# Fitting a nanobody around a terminal phenylalanine

A phenylalanine ends the target chain, offering a binder both an aromatic ring to pack against and backbone atoms for hydrogen bonding. The target is a MIP18 family-like domain-containing protein from unclassified Candidatus Peregrinibacteria, possibly one domain of a longer protein, and the binder is a 118-residue nanobody. All structures and outcomes here are model predictions, and experiments might show otherwise.

Target sequence: MARKHAKKQGSAKYWKELNKVVDPELNIGIVDLGLIYSIKIKDKNAVVTMTLTSPTCPMANLIIEQIENRMRTFTNLKNVQIEVVWDPPWDKSMINPEIREIMFGF

Starting nanobody: QVQLVESGGGLVQAGGSLRLSCAASGSLFSISAMGWYRQAPGKERELVAAISRSGSYTYYADSVKGRFTISRDNAKNTVYLQMNSLKPEDTAVYYCAARDGSRKKSYWGQGTQVTVSS

Backbone model:
């Protein structure tokens, strides 16, 4: 039985806003980089489930702070909770295919 | 029998600008990401800039960020590299490349020389 993802309806504005936060080393939006696994919204409260490129990422707190600030400032969300997970682990195949095609050489 | 043809290379003084062009066959261009590589004497060929098939995403080597701009004109099947604030270390043969990611196949032009004098 295929797993269902609640990504599509009404959420496009939140995904677009999230992708304006960039990884400071790669200068790629965190949605395009494949770091955002889900956004769940109830009563203007959001839980963003995400990962990082490694467990020892030195920029983790900066990225999380930028997500919280941007979502509170540019959407109608009251609270934004960030849940960092490590399963599945991130790898380069999670990067947007168009970006991956140009980033790692021809 | 795909052909990529570069033009716009030449000699320029440091601080100057050049625009490179690469014309491709329409069938290859429409399905490909496009890029510019360069190779200086005694060095490995390096990626300079790339632009995705849709044109929505670009990549630049750190050494050229802020100075070079890649763009594509799908009506003319042409990719451009605008090179500003040129430095002697930008001197190289510049190669146009096309990548058909679905077939994992790459195509290369013959190269155009860029020489930046101090």
């Amino acid at each position: 039985m295929a797993r269902k993802h609640a990504k599509k309806q009404g959420s496009a504005k939140y995904w677009k806003e999230l992708n304006k936060v960039v990884d400071p080393e790669l200068n790629i939006g965190i949605v395009d980089l494949g770091l955002i696994y889900s956004i769940k919204i109830k009563d203007k409260n959001a839980v963003v489930t995400m990962t990082l490129t490694s467990p020892t990422c030195p920029m983790a707190n900066l990225i999380i702070e930028q997500i919280e600030n941007r979502m509170r400032t540019f959407t109608n969300l009251k609270n934004v909770q960030i849940e960092v997970v490590w399963d599945p682990p991130w790898d380069k195949s999670m990067i947007n295919p168009e970006i991956r095609e140009i980033m790692f050489g021809f | 029998q795909v052909q990529l043809v570069e033009s716009g290379g030449g000699l320029v003084q440091a601080g100057g600008s050049l625009r490179l062009s690469c014309a491709a066959s329409g069938s290859l261009f429409s399905i490909s990401a496009m890029g510019w590589y360069r190779q200086a004497p005694g060095k490995e060929r390096e990626l300079v800039a790339a632009i995705s098939r849709s044109g929505s995403y670009t990549y630049y080597a750190d050494s050229v960020k802020g100075r070079f701009t890649i763009s594509r004109d799908n009506a003319k099947n042409t990719v451009y590299l605008q090179m500003n604030s040129l430095k002697p270390e930008d001197t190289a043969v510049y190669y146009c490349a096309a990548r058909d990611g679905s077939r994992k196949k790459s195509y290369w032009g013959q190269g155009t020389q860029v020489t930046v004098s101090s």

Numbering is sequential along each chain and follows no antibody scheme. The target's Phe106 lies in a loop, near a helix carrying Glu98, Ile99, Glu101 and Ile102. At the start, the binder meets that ring with Tyr37, Ala50, Ala97, Arg99 and Ser106, while its CDR2 hydrogen-bonds to the target's Asp32, Asn96 and Glu98. Every mutation is in the binder, and each variant is made from the running best and compared with it.

## p.Ala33Ile

The p.Ala33Ile mutation is predicted to make the binder stickier toward the target. In CDR1, alanine only grazes the target's Glu101, Ile102 and Phe106, whereas isoleucine packs against Glu98, Ile102 and Phe106. The longer hydrophobic side chain probably fills space between helix and ring. The binder's Arg53 also gains a salt bridge to target Glu98, while its Ser52 and Ser54 each lose a hydrogen bond there. This variant becomes the running best.

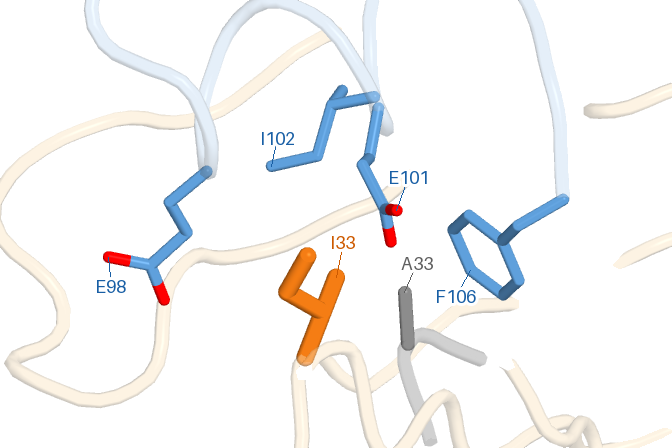
The p.Ala33Ile mutation beside target Glu98, Glu101, Ile102 and Phe106, with the old side chain gray, the new one orange and target residues blue. Only one of the repeated predictions is pictured each time, with dashes for its possible hydrogen bonds; a bond that most other predictions lack is treated as absent in the text.

## p.Phe29Ser/p.Ile33Ala

Relative to the running best, p.Phe29Ser/p.Ile33Ala is predicted to bind worse. Neither residue at CDR1 position 29 makes lasting contact with the target. Alanine at 33 still packs on the target's Ile102 and Phe106 but no longer on Glu98. That loss is a plausible cause, although the pair cannot rule out an indirect effect from position 29.

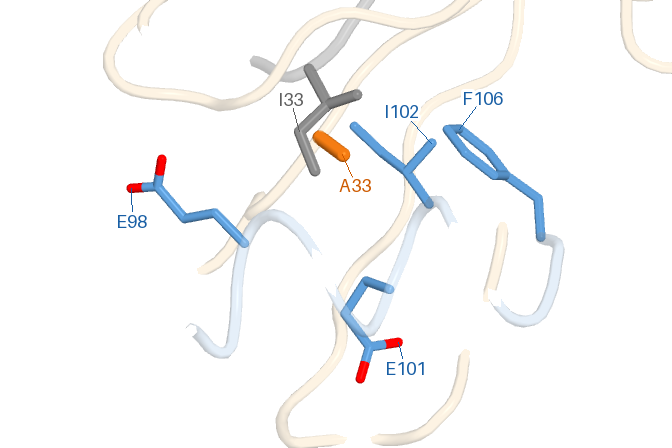
The p.Ile33Ala mutation with target Glu98, Glu101, Ile102 and Phe106.

## p.Gly35Asn/p.Arg99Tyr

For p.Gly35Asn/p.Arg99Tyr, predicted affinity is sharply down, and no reliable complex emerges. In the running best, Gly35 of CDR1 just brushes the target's Phe106, while Arg99 of CDR3 packs on that ring and forms a salt bridge with target Glu101. Asparagine may crowd the ring, and tyrosine cannot supply the positive charge. Either or both could be responsible.

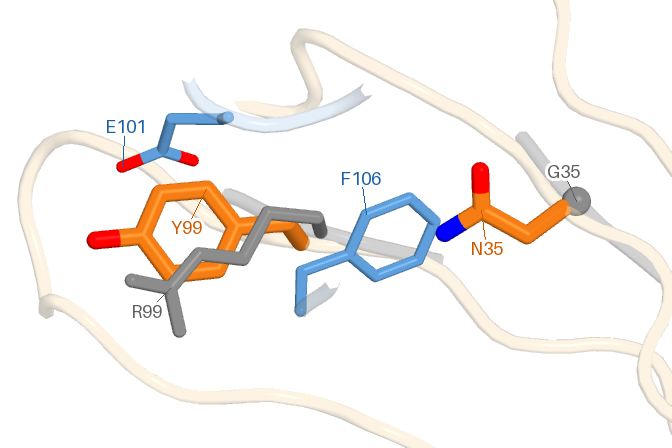
The p.Gly35Asn/p.Arg99Tyr variant laid onto the earlier design's pose, with target Glu101 and Phe106.

## p.Ser52Ile

The p.Ser52Ile variant's modelled affinity is higher than that of the running best. Serine at this CDR2 position packs only on the target's Glu98, but isoleucine reaches Ile99 as well. The binder's Ser32 now packs on Glu98, and its Leu47 and Ala50 on target Phe106. Binder Arg53 loses its salt bridge, so broader nonpolar contact seems to outweigh that charge pair. The mutation is carried forward.

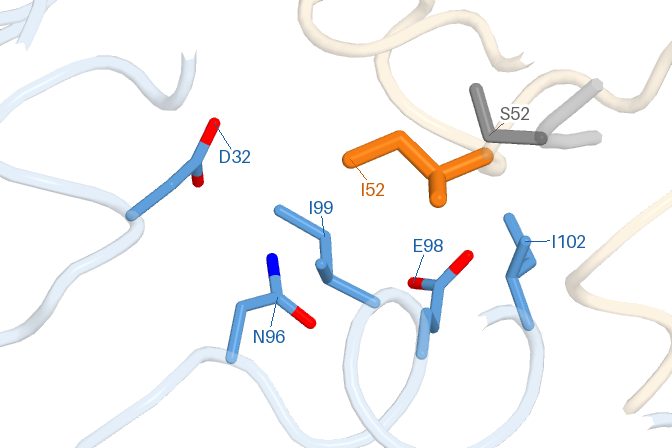
The p.Ser52Ile mutation with target Asp32, Asn96, Glu98, Ile99 and Ile102.

## p.Ile33Ala

On its own, p.Ile33Ala leaves the binder less sticky in the prediction. Isoleucine spans the target's Glu98, Ile102 and Phe106, while alanine keeps only Ile102, and the binder's Leu47 also slips off the ring. With position 29 untouched, this variant isolates the value of the larger side chain, and Ile33 stays.

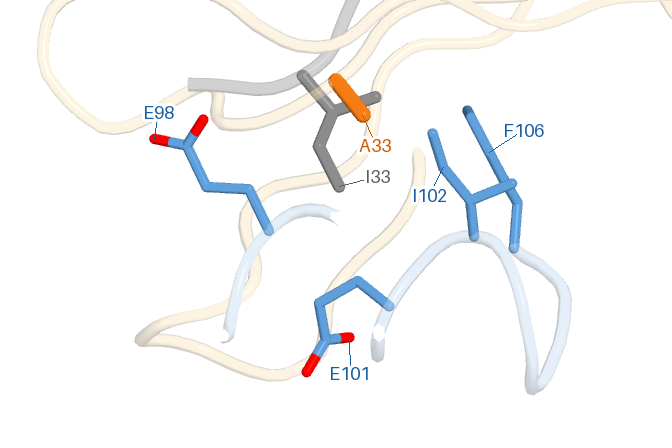
The p.Ile33Ala mutation with target Glu98, Glu101, Ile102 and Phe106.

## p.Tyr57Ala

Compared with the running best, p.Tyr57Ala is expected to bind far worse. By this stage, Tyr57 of CDR2 packs against the target's Ile28, Ile99 and Ile102. With alanine, the binder has no dependable placement, which suggests that a methyl group is too small to cover this hydrophobic patch.

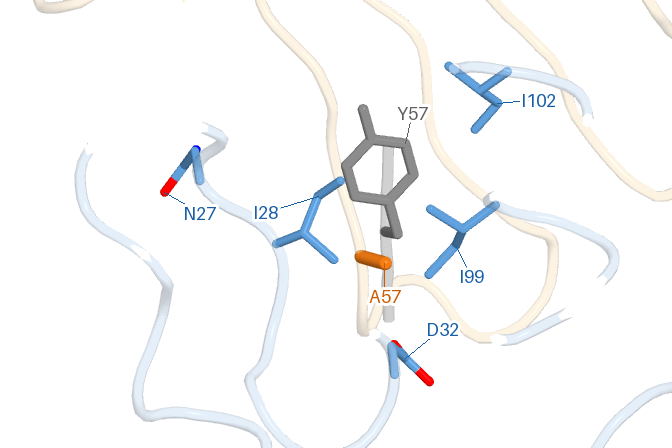
The p.Tyr57Ala mutation with target Asn27, Ile28, Asp32, Ile99 and Ile102.

## p.Tyr57Gly

With p.Tyr57Gly, computed affinity falls steeply and the binding arrangement is uncertain. Glycine offers no side chain to the target isoleucines that tyrosine covers. It may also loosen the loop, but since alanine fares similarly, the missing ring is the simpler explanation.

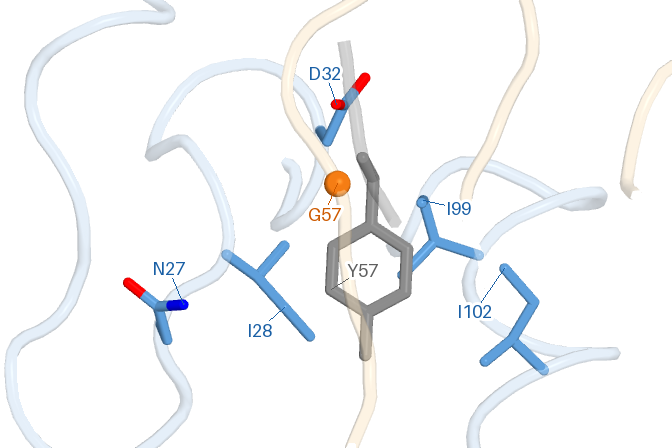
The p.Tyr57Gly mutation with target Asn27, Ile28, Asp32, Ile99 and Ile102.

## p.Ala97Tyr

The predicted affinity of p.Ala97Tyr is about the same as that of the running best. Both residues at this CDR3 position pack on the target's Phe106. With tyrosine, however, the binder's framework residues Tyr37 and Leu47 lose their hold on Phe106, including Tyr37's hydrogen bond to its backbone. The new ring appears to trade one set of contacts for another, and Ala97 is retained.

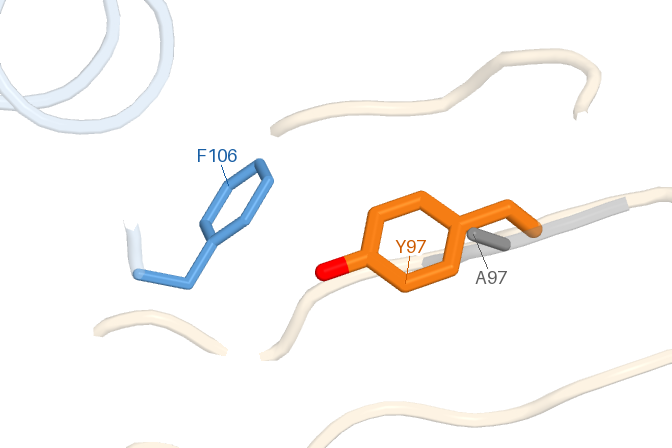
The p.Ala97Tyr mutation with target Phe106.

## p.Ile51Phe/p.Ser106Thr

Together, p.Ile51Phe/p.Ser106Thr make the binder stickier in the model. In CDR2, Ile51 has no steady contact, and phenylalanine only skims the target's Ile102. In CDR3, the binder's Ser106 grazes the target's Phe106, whereas threonine packs against it, plausibly through its extra methyl group. Neither mutation is tested alone, so the gain belongs to the pair, and both enter the running best.

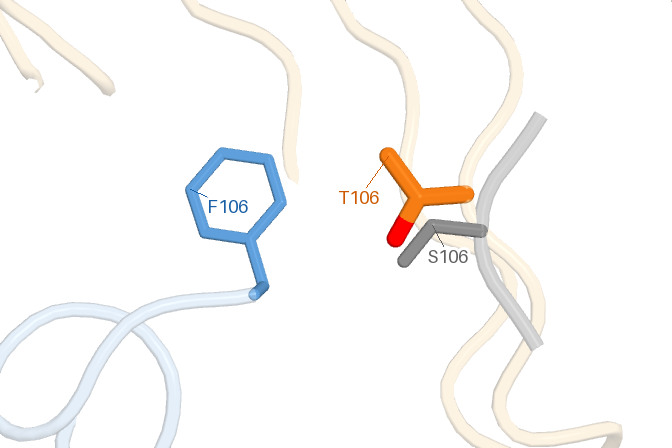
The binder's p.Ser106Thr mutation with target Phe106.

## p.Ile52Asn/p.Arg99Lys

Against the new running best, p.Ile52Asn/p.Arg99Lys is predicted to bind worse. Asparagine gains a hydrogen bond to the target's Glu98 but gives up packing on Ile99. Lysine keeps the salt bridge to target Glu101 and the contact with Phe106, yet loses arginine's packing on Glu101. Lost packing may explain the decline, though it cannot be assigned to either position.

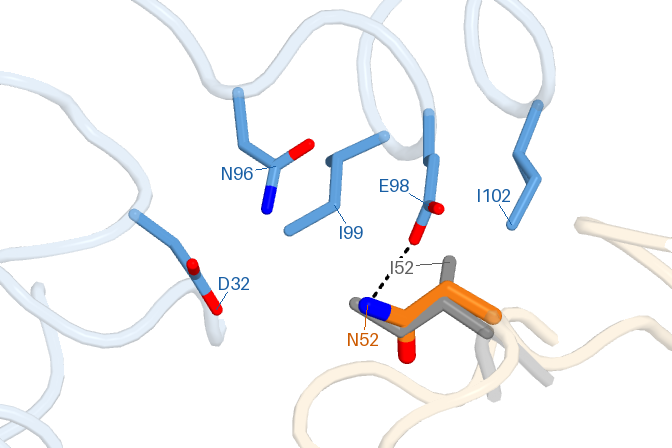
The p.Ile52Asn mutation with target Asp32, Asn96, Glu98, Ile99 and Ile102.

## p.Tyr59Ile

For p.Tyr59Ile, modelled affinity drops a long way, and the complex cannot be placed with confidence. Tyr59 of CDR2 packs on the target's Ile102. Isoleucine is hydrophobic too, but it is shorter and lacks a flat face, so reach and shape probably matter here.

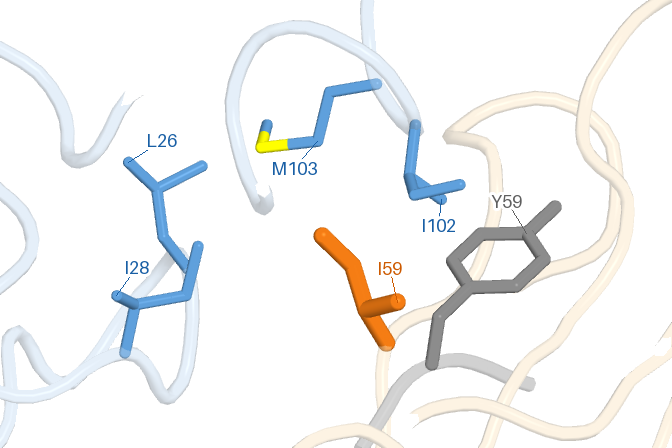
The p.Tyr59Ile mutation with target Leu26, Ile28, Ile102 and Met103.

## p.Ser56Trp/p.Tyr59Leu

The p.Ser56Trp/p.Tyr59Leu variant has far lower predicted affinity than the running best and no well-defined binding mode. Tryptophan replaces a small CDR2 serine that hydrogen-bonds to the target's Asp32, while leucine removes the ring lying on target Ile102. The result agrees with a need for that ring, but the bulky tryptophan could equally be responsible.

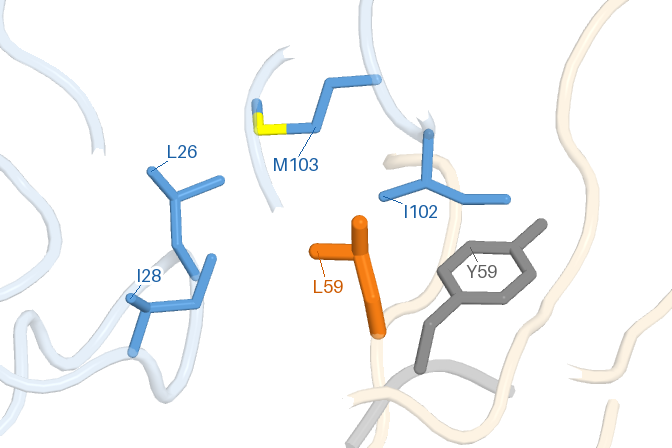
The p.Tyr59Leu mutation with target Leu26, Ile28, Ile102 and Met103.

## p.Tyr57Ser

The p.Tyr57Ser mutation is predicted to render the binder much less sticky, leaving its position on the target unresolved. Serine keeps a hydroxyl group, but has no ring to lay across the target's Ile28, Ile99 and Ile102. A hydroxyl so near the backbone is apparently no substitute.

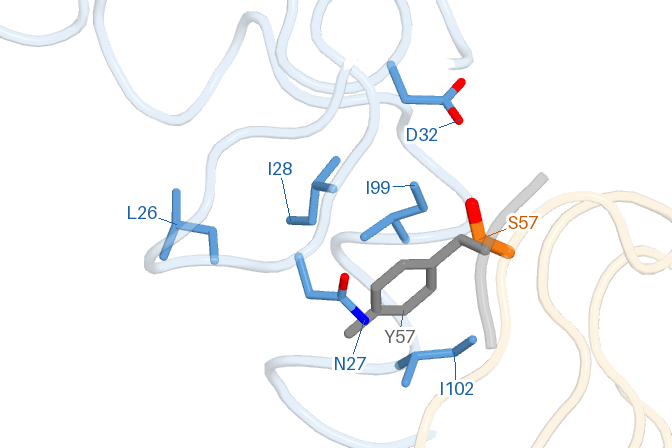
The p.Tyr57Ser variant laid onto the earlier design's pose, with target Leu26, Asn27, Ile28, Asp32, Ile99 and Ile102.

## p.Thr106Tyr

Relative to the running best, p.Thr106Tyr is expected to bind worse. The binder's threonine packs on the target's Phe106, whereas tyrosine loses that contact and only brushes target Glu101. A second ring might seem a natural partner for phenylalanine, but this position appears to suit a compact side chain.

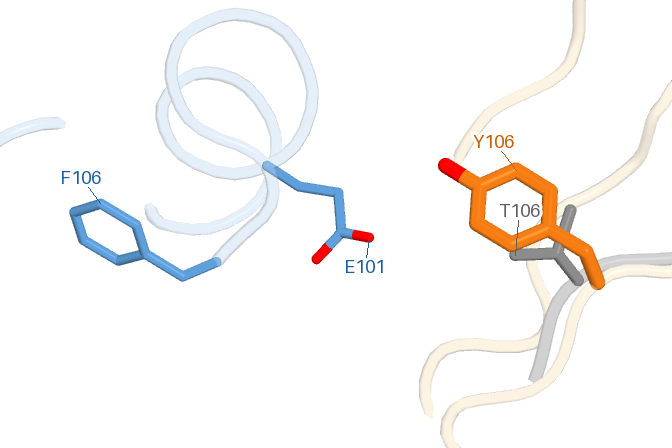
The binder's p.Thr106Tyr mutation with target Glu101 and Phe106.

## p.Ala50Val

With p.Ala50Val, predicted affinity is heavily reduced and no trustworthy arrangement is found. Ala50 of CDR2 already packs against both Ile102 and Phe106 of the target. Valine's branch probably has no room there: added bulk can fill a gap, but it can also push apart surfaces that already meet.

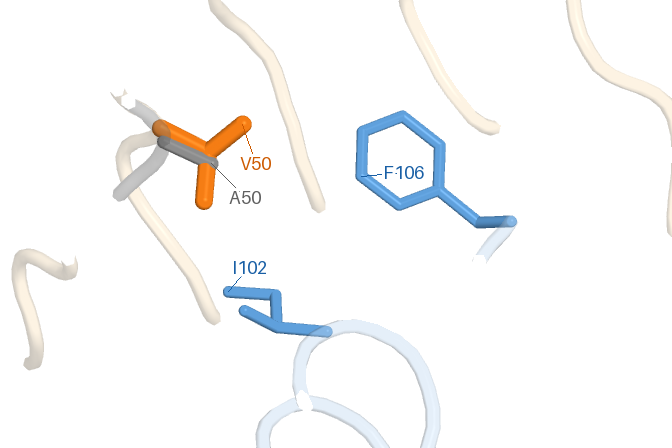
The p.Ala50Val variant laid onto the earlier design's pose, with target Ile102 and Phe106.

## p.Tyr57Asn

The computed affinity of p.Tyr57Asn is far below that of the running best, again without a settled complex. Asparagine is larger than the earlier replacements, but its polar amide is a poor match for the target's isoleucines. All the substitutions here point to a need for broad nonpolar surface.

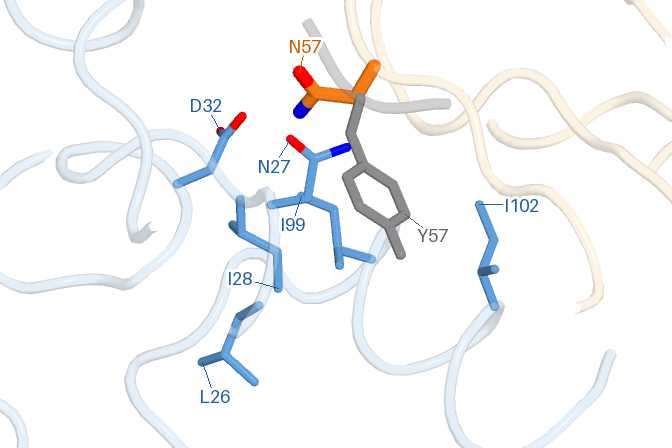
The p.Tyr57Asn variant laid onto the earlier design's pose, with target Leu26, Asn27, Ile28, Asp32, Ile99 and Ile102.

## p.Ser56Ile

In the model, p.Ser56Ile makes the binder far less sticky, and its placement becomes unreliable. Isoleucine cannot make serine's hydrogen bond to the target's Asp32, and it would put a bulkier, nonpolar group beside that carboxylate. Position 56 is thus sensitive even with the binder's Tyr59 intact.

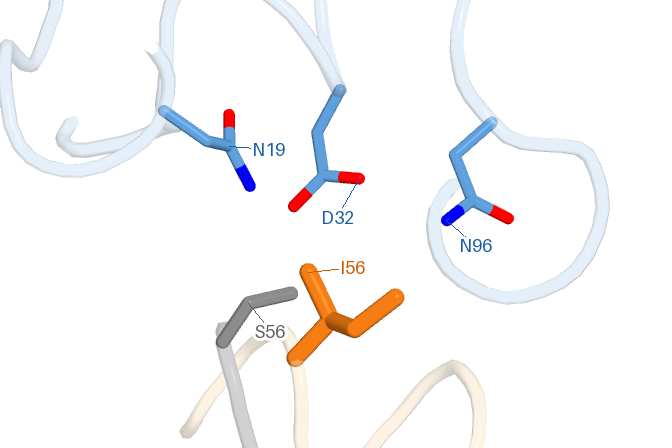
The p.Ser56Ile variant laid onto the earlier design's pose, with target Asn19, Asp32 and Asn96.

## p.Ser56Arg

Compared with the running best, p.Ser56Arg is predicted to bind far worse. Arginine replaces serine's hydrogen bond with a salt bridge to the target's Asp32, but also comes close to the like charge of target Arg3. Repulsion may contribute, though the contacts alone hardly explain so large a loss. Every replacement tried here is larger than serine, which suggests that size is a shared problem.

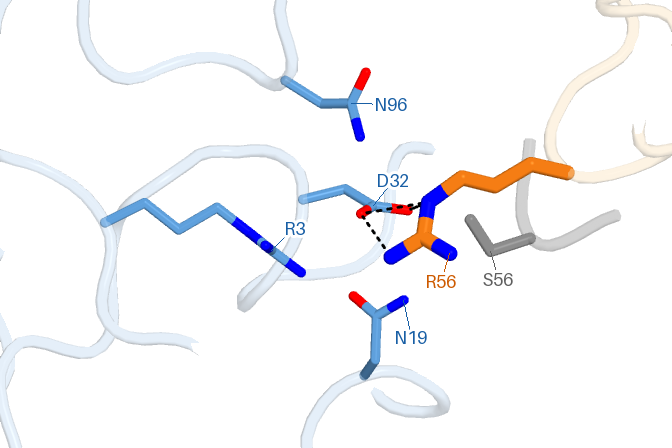
The p.Ser56Arg mutation with target Arg3, Asn19, Asp32 and Asn96.

## The resulting design

The best design overall carries p.Ala33Ile/p.Ile51Phe/p.Ser52Ile/p.Ser106Thr. It is predicted to bind far better than the starting nanobody, with a confidently modelled interface.

Final nanobody: QVQLVESGGGLVQAGGSLRLSCAASGSLFSISIMGWYRQAPGKERELVAAFIRSGSYTYYADSVKGRFTISRDNAKNTVYLQMNSLKPEDTAVYYCAARDGSRKKTYWGQGTQVTVSS

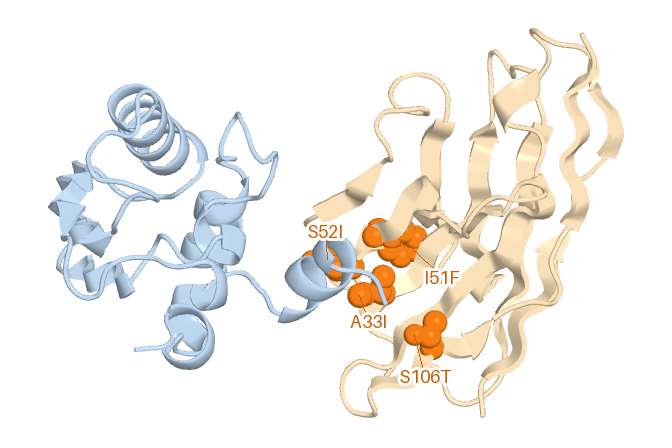
The whole final complex, with the target pale blue, the binder pale orange and side chains that differ from the start as orange spheres.

## What this target wants from a binder

The predictions favor a close-fitting pocket around the target's Phe106, lined by the binder's Ile33, Tyr37, Leu47, Ala50, Arg99 and Thr106, with Tyr37 hydrogen-bonding to the target backbone. Binder position 50 does best with alanine and position 106 with a compact side chain, while a ring at 97 brings no gain.

Along the target's Glu98, Ile99 and Ile102, the predictions favor hydrophobic packing from isoleucines at binder positions 33 and 52 and tyrosines at 57 and 59, with Tyr57 also covering target Ile28. Polar contacts complete the fit: the binder's small Ser56 meets target Asp32, and its Arg99 meets target Glu101, although that arginine is only ever changed alongside another residue.

The changes to avoid, by these predictions, are shrinking binder position 33, putting small or polar residues at 57, swapping the ring at 59 for a branched chain, and adding bulk at 50 or 56, even when that bulk brings a salt bridge.